# Antibody edits against a YdhG-like protein

The target is a YdhG-like domain-containing protein from Aurantimicrobium.

Target sequence: MAENKTVPTTASVADFMNSIDHPCRKADALILLEMMKNSSGVEPAMWGPNIVGFGSFHYRYASGHEGDMPVISFSPRKAAMSVYGVYYPGFEARIAEIGPYKTGKWCLYLGSFKSLNLEKLQSALDWAWNGGIPIISSELSH

Starting antibody Fv, numbered sequentially along each chain: VH: QVQLVQSGAEVKKPGSSVKVSCKASGGTFSSPFLHWVRQAPGQGLEWIGRINLRYDETNYNQKFKGRATITADKSTSTAYMELSSLRSEDTAVYYCARFGFGSSDGGSYWGQGTLVTVSS VL: QIQLTQSPSSLSASVGDRVTITCSASSSRILIYWYQQKPGKAPKAWIYYTSYLVSGVPSRFSGSGSGTDYTLTISSLQPEDFATYYCQQREFSSVTFGGGTKVEIK

Predicted complex (target, then binder):
């Protein structure tokens, strides 16, 4: 694994949100921004050009690779809403009732929010904010 | 079920201060924010400010900056809004509220309101 | 801070009428929340995230938004719908309400 040096930037989250061209993706991103603000209680920051992140923590892999990452974050993509910090292998029960989804290694891909149970998504984000750092730290230490 | 119970009505003189309390009870609410909103007789809703109950950070409507102070005591689950240098136009019902979303619990919780009357 | 301008400030309508209330925002593509308030009562959440109905709100209500214009529509007005309606926005650190629209019986 390569060293990750991603850090929050001073770029405007509001400007990024305004720049989203796809109307349905933009509407869903606004909802997710509010949901993550509710879960975290902190203001977002841009992490690179297209990731909106909440909070920050330092991690170190067992390999010695280290970096910083947001506790929860999202990136609106053409094909899906990429959501980070809410899914980890073995924790499928936390996301099971949200609705249609796909997963990557440590990420959740969501389609249109009209097809989702937003209360269950909010609960998953609340759990991720309150429990995500210990889980990520444990995974990275092994 | 979340409930917000506010302190009783107050009558104040111009130039004085008032401190309204809002005690939360019942269930949990995921959002960490508690808001204060007022409504003068026959008028619309006006946001005063909010407190982040997790980190004690506050944000205020610019109109009230310098006069309003929002605080919380987590040990008693009580939030407070203090408004100083009162004027007659501060006569209003003051609400504490928690704004949320959801199909299951009505999307928001509001206190019963506290009438503050400012008269000489 | 985002400003919200509601129109009309009041309207008179008959039972069965289609009613549309507009909330114009000083910034585009925000989330709008709608509240219903009856005299002497605290406001009730009615519509969240621009277009989602709060549980228990009748299906004759709908919300939508395009650009800077957001609407609350009642497809067929009922006696219990006579109230004042407020739009609201929640930016990162600030909340704004519209001036309200009073819906009265004709």
């Amino acid at each position: 694994m390569a060293e990750n040096k991603t850090v929050p930037t001073t770029a405007s989250v509001a400007d990024f949100m305004n720049s989203i061209d796809h109307p349905c993706r933009k509407a869903d991103a606004l909802i997710l921004l509010e949901m993550m603000k509710n879960s975290s209680g902190v203001e977002p920051a841009m992490w690179g050009p297209n990731i909106v992140g909440f909070g920050s923590f330092h991690y170190r892999y067992a390999s010695g690779h280290e970096g910083d990452m947001p506790v929860i974050s999202f990136s609106p993509r053409k094909a899906a809403m990429s959501v980070y910090g809410v899914y980890y292998p073995g924790f499928e029960a936390r996301i099971a009732e949200i609705g249609p989804y796909k997963t990557g290694k440590w990420c959740l891909y969501l389609g249109s929010f009209k097809s989702l149970n937003l209360e269950k998504l909010q609960s998953a984000l609340d759990w991720a904010w309150n429990g995500g750092i210990p889980i990520i730290s444990s995974e990275l230490s092994h | 079920q979340v409930q917000l119970v506010q302190s009783g009505a107050e009558v104040k003189k111009p130039g004085s201060s008032v401190k309204v309390s809002c005690k939360a009870s019942g269930g949990t609410f995921s959002s960490p924010f508690l808001h204060w909103v007022r409504q003068a007789p026959g008028q619309g809703l006006e946001w005063i400010g909010r407190i982040n109950l997790r980190y004690d950070e506050t944000n205020y409507n610019q109109k009230f900056k310098g006069r309003a102070t929002i605080t919380a005591d987590k040990s008693t689950s009580t939030a407070y809004m203090e408004l100083s240098s009162l004027r007659s136009e501060d006569t209003a019902v003051y609400y504490c509220a928690r704004f949320g979303f959801g199909s299951s619990d009505g999307g928001s919780y509001w206190g019963q309101g506290t009438l503050v009357t400012v008269s000489s | 801070q985002i400003q919200l301008t509601q129109s009309p400030s009041s309207l008179s309508a008959s039972v069965g009428d289609r009613v549309t209330i507009t909330c114009s925002a000083s910034s585009s593509r925000i989330l709008i929340y709608w509240y219903q308030q009856k005299p002497g009562k605290a406001p009730k959440a009615w519509i969240y995230y621009t277009s989602y109905l709060v549980s228990g709100v009748p299906s004759r209500f709908s919300g939508s938004g395009s650009g800077t214009d957001y609407t609350l529509t009642i497809s067929s007005l009922q006696p219990e719908d006579f109230a004042t309606y407020y739009c609201q926005q929640r930016e990162f650190s600030s909340v704004t309400f519209g001036g309200g629209t009073k819906v009265e019986i004709k």

All structures and outcomes described here are computed predictions, not experimental measurements.

## Around the target's Leu118, Glu119 and Gln122

Design 1 combines heavy-chain Phe101His and light-chain Tyr49Leu. In the starting antibody, Phe101 rests on target Gln122, and Tyr49 lies against target Ile31, Glu34 and Leu118. How would affinity compare with that of the start?

Result: Predicted affinity is lower, and the start remains the best design so far. No reliable pose emerges. A more polar ring at one site and a smaller side chain at the other may weaken packing, but their effects cannot be separated.

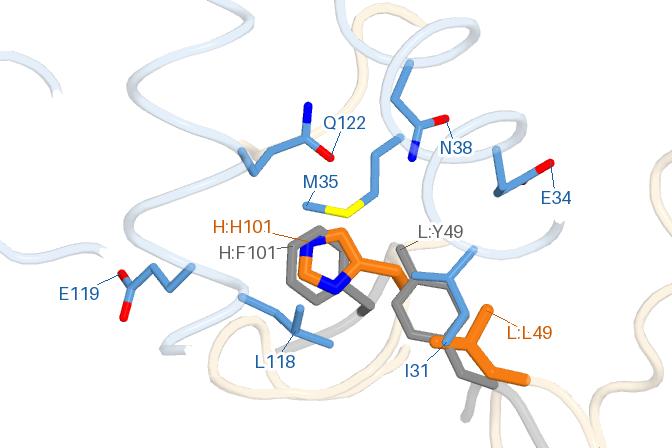
Heavy-chain Phe101His and light-chain Tyr49Leu near target Ile31, Glu34, Leu118 and Gln122, with old side chains gray, new ones orange and target residues blue. Here and below, any dashes link polar atoms that lie close in one sampled model; a bond that most other predictions lack is treated as absent in the text.

Design 2 makes heavy-chain Ser104Tyr in CDR-H3, where the serine touches target Glu119 and forms backbone and side-chain hydrogen bonds. Is it true that this design binds more poorly than the start?

Result: Yes, binding is predicted to weaken, and the edit is dropped. The bound arrangement is uncertain, but a bulky ring may not fit where a small hydroxyl group meets the glutamate.

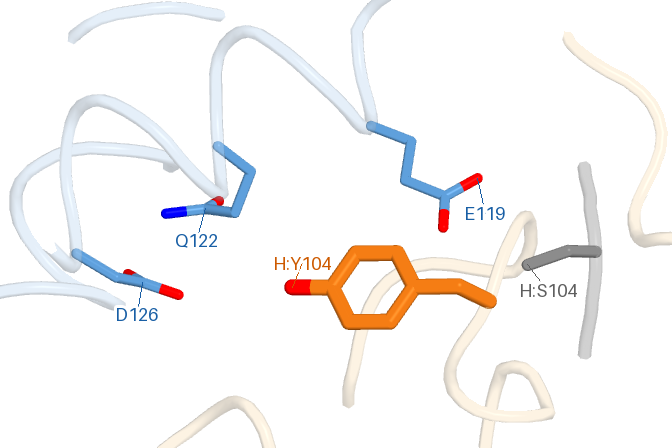
Heavy-chain Ser104Tyr with target Glu119, Gln122 and Asp126.

Design 3 pairs heavy-chain Ser104Asp with light-chain Tyr52Leu, replacing that same serine and a tyrosine that leans on target Leu118. Could these edits boost binding?

Result: No, predicted binding falls sharply, and neither edit is kept. The complex cannot be modelled with confidence. Aspartate may repel target Glu119, and leucine may cover Leu118 less well; either could contribute.

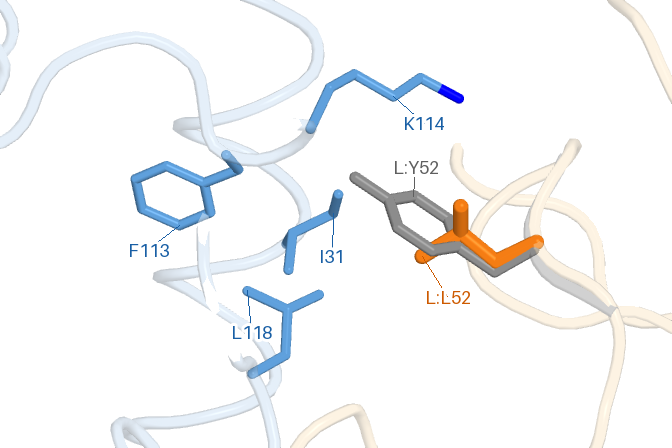
Light-chain Tyr52Leu, laid onto the earlier design's pose, with target Ile31, Lys114 and Leu118.

## The target's Gly41 loop

Design 4 carries heavy-chain Tyr55Trp in CDR-H2. The tyrosine sits against target Gly41 and Val42. How does this design compare in affinity with the best design so far?

Result: It falls short in the prediction, so tyrosine stays. There is no dependable pose to inspect, though the larger double ring may fit this loop poorly.

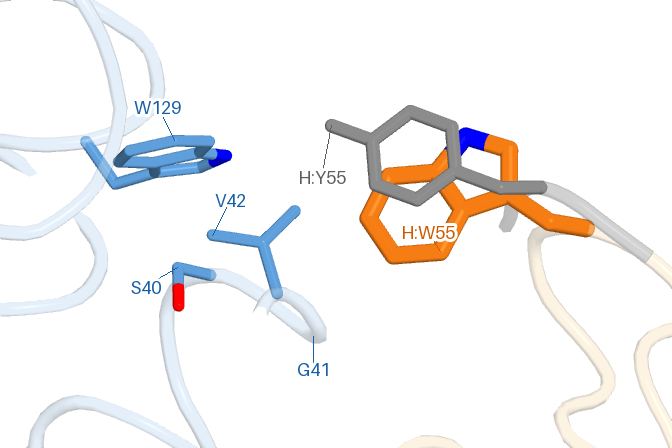
Heavy-chain Tyr55Trp with target Ser40, Gly41, Val42 and Trp129.

## The target helix from Lys26 to Glu34

Design 5 makes light-chain Arg29Asp in CDR-L1. The arginine touches target Lys26, placing two positive charges close together. How does this edit look for binding?

Result: Predicted binding improves greatly, and this becomes the best design so far. Asp29 still touches Lys26 and now forms a salt bridge with it. Turning repulsion into attraction probably explains the size of the gain.

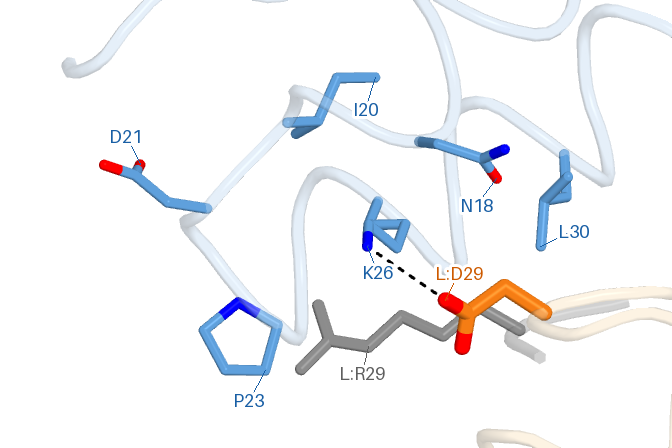
Light-chain Arg29Asp with target Asn18, Lys26 and Leu30.

Design 6 differs from the best design so far only by light-chain Tyr49Lys, replacing the CDR-L2 ring that covers target Ile31, Glu34 and Leu118. How would its affinity compare?

Result: Computed affinity is much lower, and the edit is discarded. No trustworthy pose is available. Although lysine could in principle pair with Glu34, the two hydrophobic residues probably favor a broad ring, which both lysine and the earlier leucine lack.

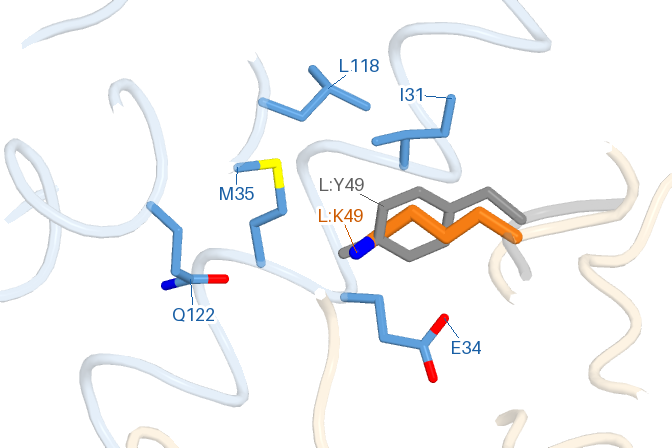
Light-chain Tyr49Lys with target Ile31, Glu34, Met35 and Leu118.

## The heavy-chain loops and CDR-L3

Design 7 introduces heavy-chain Ser103Val. In the best design so far, this serine makes a backbone hydrogen bond to target Glu119. Is it true that the edit weakens binding?

Result: No, predicted binding is comparable, and serine is retained. Valine rests against Glu119, and this packing may make up for the hydrogen bond that is no longer seen.

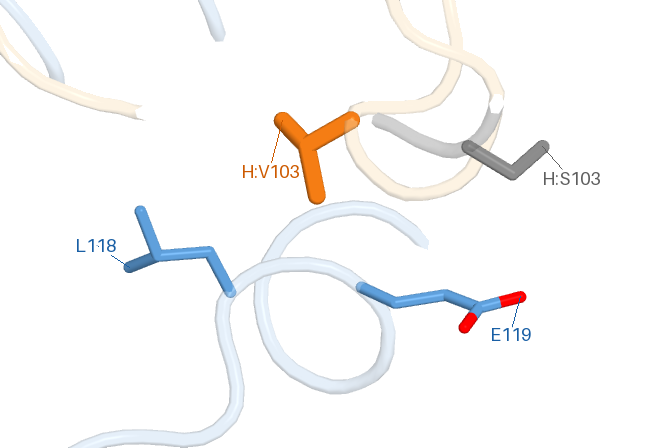
Heavy-chain Ser103Val with target Leu118 and Glu119, the old binder laid onto the new pose.

Design 8 combines heavy-chain Arg54Asp and light-chain Phe92Leu. Arg54 hydrogen-bonds to the backbone of target Ser39 and Ser40. Phe92 contacts target Leu33 and Pro44 and makes a backbone hydrogen bond to Lys37. Could the pair strengthen binding?

Result: No, binding is expected to drop steeply, and both edits are set aside. Neither new residue holds a lasting contact, and heavy-chain Arg50 loses its salt bridge with target Glu43. Aspartate cannot donate hydrogen bonds to backbone carbonyls as arginine does, and leucine has less reach than phenylalanine, so both may share the blame.

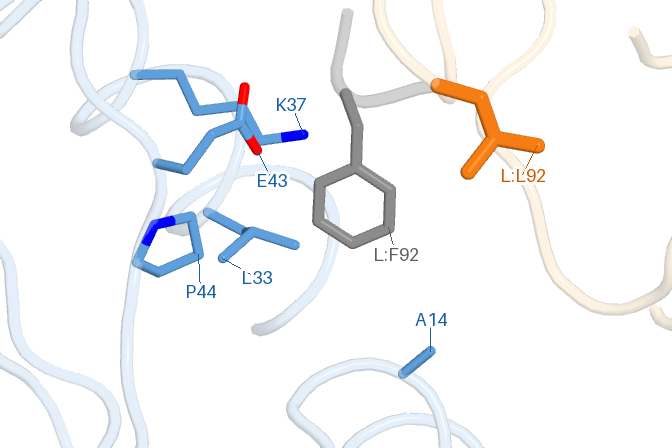
Light-chain Phe92Leu with target Leu33, Lys37, Glu43 and Pro44.

Design 9 makes heavy-chain Phe101Ile, replacing the CDR-H3 ring that rests on target Gln122. How does its affinity compare with that of the best design so far?

Result: The two match closely in the prediction, and phenylalanine stays. Isoleucine contacts target Asn38 and Gln122, while heavy-chain Tyr55 gains a hydrogen bond to the backbone of target Ser40. A hydrophobic side chain seems sufficient here, even without a ring.

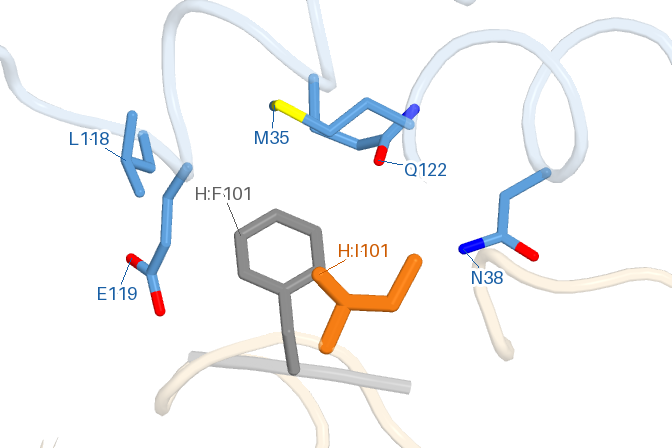
Heavy-chain Phe101Ile with target Met35, Asn38 and Gln122.

## Light-chain contacts in CDR-L2 and CDR-L3

Design 10 carries light-chain Ser51Trp, at a serine that hydrogen-bonds to target Lys114. How does this look for binding?

Result: Modelled binding is about the same, and the edit is not adopted. Tryptophan gives up the hydrogen bond and reaches target Ala27, while light-chain Tyr52 loses contact with target Ile31. The gains and losses may cancel.

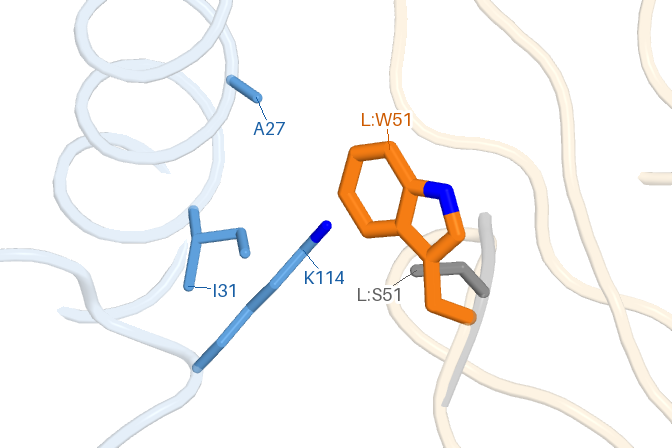
Light-chain Ser51Trp with target Ala27, Ile31 and Lys114.

Design 11 makes light-chain Phe92Tyr, adding a hydroxyl to the residue that touches target Leu33 and Pro44 and forms a backbone hydrogen bond to Lys37. How would affinity compare with that of the best design so far?

Result: Predicted affinity is roughly unchanged, and phenylalanine remains. Tyrosine lies against target Ala14 instead, suggesting that an aromatic ring here has more than one acceptable resting place.

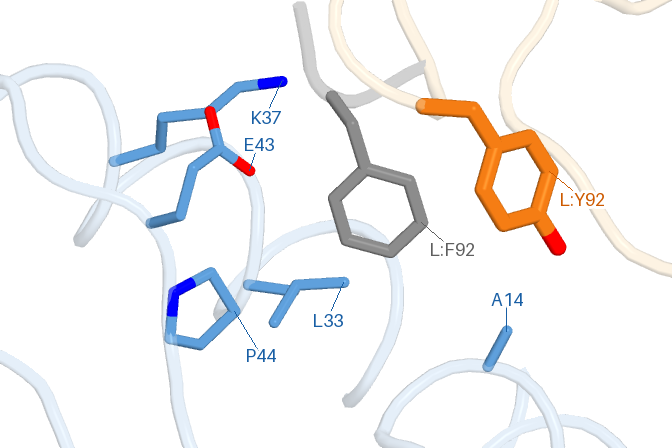
Light-chain Phe92Tyr with target Ala14, Leu33, Lys37 and Pro44.

Design 12 introduces light-chain Ser51Asp, again replacing the hydrogen-bond partner of target Lys114. Is it true that it binds more poorly than the best design so far?

Result: No, it is predicted to bind more strongly, and Asp51 is carried forward with light-chain Asp29. It forms a salt bridge with Lys114, and heavy-chain Tyr55 gains a hydrogen bond to the backbone of target Ser40. Charge pairing probably supplies an attraction that neither serine nor tryptophan offers.

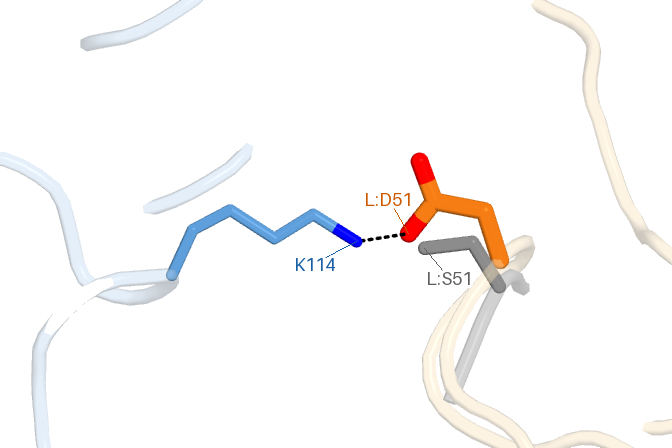
Light-chain Ser51Asp with target Lys114.

## The target from Ser40 to Glu43

Design 13 makes heavy-chain Tyr55Thr. The tyrosine now bonds to the backbone of target Ser40 as well as covering Gly41 and Val42. Could this edit boost binding?

Result: No, computed binding declines, so tyrosine is kept. Threonine makes no consistent contact, and heavy-chain Ser31 loses its hydrogen bond to target Asn38. With threonine apparently too short and tryptophan perhaps too bulky, the site seems to suit tyrosine's shape and hydroxyl.

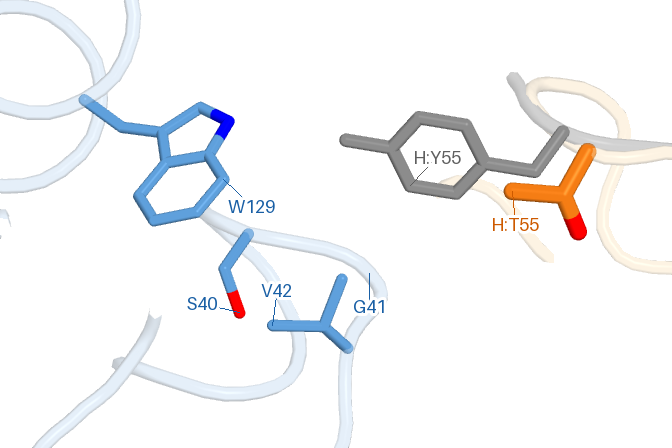
Heavy-chain Tyr55Thr with target Ser40, Gly41 and Val42.

Design 14 pairs heavy-chain Asp105Thr with light-chain Ser93Tyr. Asp105 has no stable contact with the target, while Ser93 hydrogen-bonds to target Glu43. How does this design compare with the best design so far?

Result: It comes out ahead in predicted affinity, and both edits are carried forward. Tyr93 keeps the hydrogen bond and also lies against Glu43, while Thr105 still has no regular partner. Light-chain Phe92 gains packing against target Lys37 and Gly41. Heavy-chain Pro32 shifts from target Asn38 to Gly41, and heavy-chain Ser31 loses its hydrogen bond to Asn38. Extra packing may help, as may removing a negative charge from the loop facing target Glu119, but neither edit is tested alone.

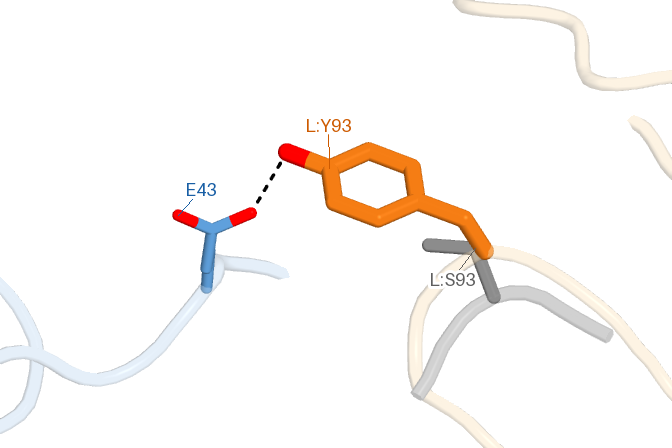
Light-chain Ser93Tyr with target Glu43.

## The helical surface at target Ile31, Leu118 and Asn38

Design 15 carries light-chain Tyr52Arg. The tyrosine now nestles against target Ile31, Lys114 and Leu118. How does this edit look for binding?

Result: Predicted binding deteriorates, and the edit is dropped. Arginine keeps only the Leu118 contact. The heavy chain gains contacts with target Asn38, but its Tyr55 loses the bond to target Ser40 and its Phe101 leaves target Leu118 and Glu119. A positive charge probably sits poorly on a hydrophobic patch beside a lysine.

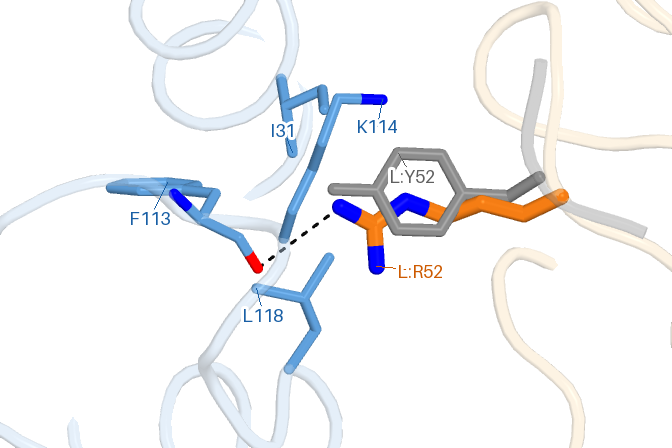
Light-chain Tyr52Arg with target Ile31, Lys114 and Leu118.

Design 16 differs from the best design so far only by heavy-chain Ser31Tyr, in CDR-H1, where the serine touches target Asn38. How would its affinity compare?

Result: Predicted affinity is lower, and serine stays. Tyrosine only grazes target Gln122. Contacts appear between heavy-chain Pro32 and target Asn38, and between light-chain Arg90 and target Lys37. However, light-chain Phe92 trades target Gly41 and Val42 for Pro44, and light-chain Tyr93 loses its hydrogen bond to target Glu43. The larger side chain may nudge the whole antibody into a poorer fit.

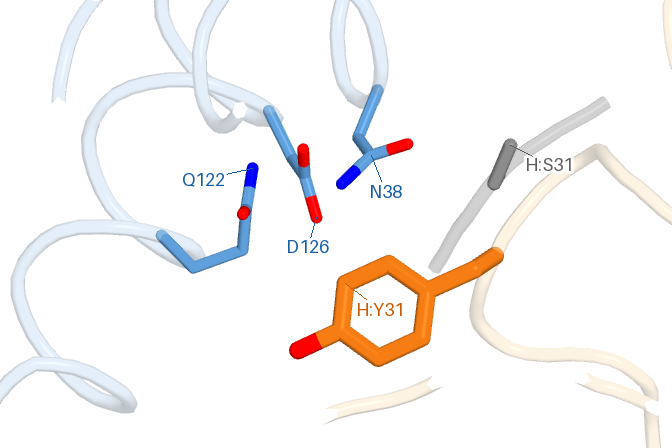
Heavy-chain Ser31Tyr with target Asn38, Gln122 and Asp126.

## The whole interface

Design 14 is the best overall, with far better predicted binding than the start and a confidently modelled interface. It carries light-chain Arg29Asp, Ser51Asp and Ser93Tyr, plus heavy-chain Asp105Thr.

Final sequence: VH: QVQLVQSGAEVKKPGSSVKVSCKASGGTFSSPFLHWVRQAPGQGLEWIGRINLRYDETNYNQKFKGRATITADKSTSTAYMELSSLRSEDTAVYYCARFGFGSSTGGSYWGQGTLVTVSS VL: QIQLTQSPSSLSASVGDRVTITCSASSSDILIYWYQQKPGKAPKAWIYYTDYLVSGVPSRFSGSGSGTDYTLTISSLQPEDFATYYCQQREFYSVTFGGGTKVEIK

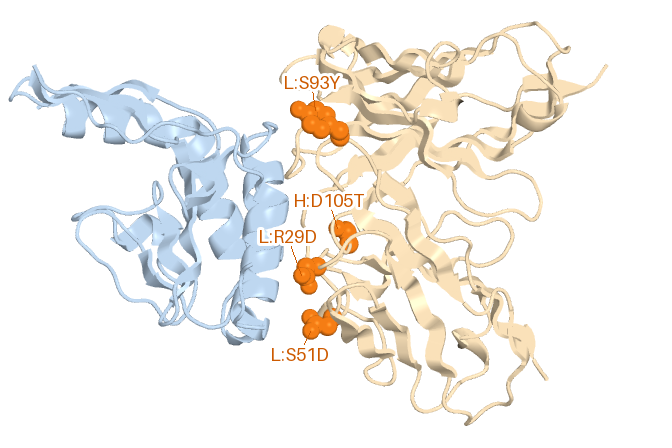
The final complex, with the target pale blue, the binder pale orange and side chains that differ from the start as orange spheres.

The predictions favor acidic side chains opposite two target lysines: light-chain Asp29 at Lys26 above all, then Asp51 at Lys114. They favor tyrosines at light-chain positions 49 and 52, over target Ile31 and Leu118. Along target Ser39 to Glu43, they favor hydrogen-bond donors and rings: heavy-chain Arg54 and Tyr55, and light-chain Phe92 or Tyr92 and Tyr93. Support for Arg54, Tyr93 and heavy-chain Thr105 comes only from paired edits.

Heavy-chain positions 101 and 103 tolerate isoleucine and valine respectively, whereas positions 31 and 104 appear to prefer a small, neutral serine. The changes to avoid, by these predictions, are bulk at those two serines, a larger or much shorter replacement for heavy-chain Tyr55, and positive charge beside the target's lysines or on its hydrophobic patch.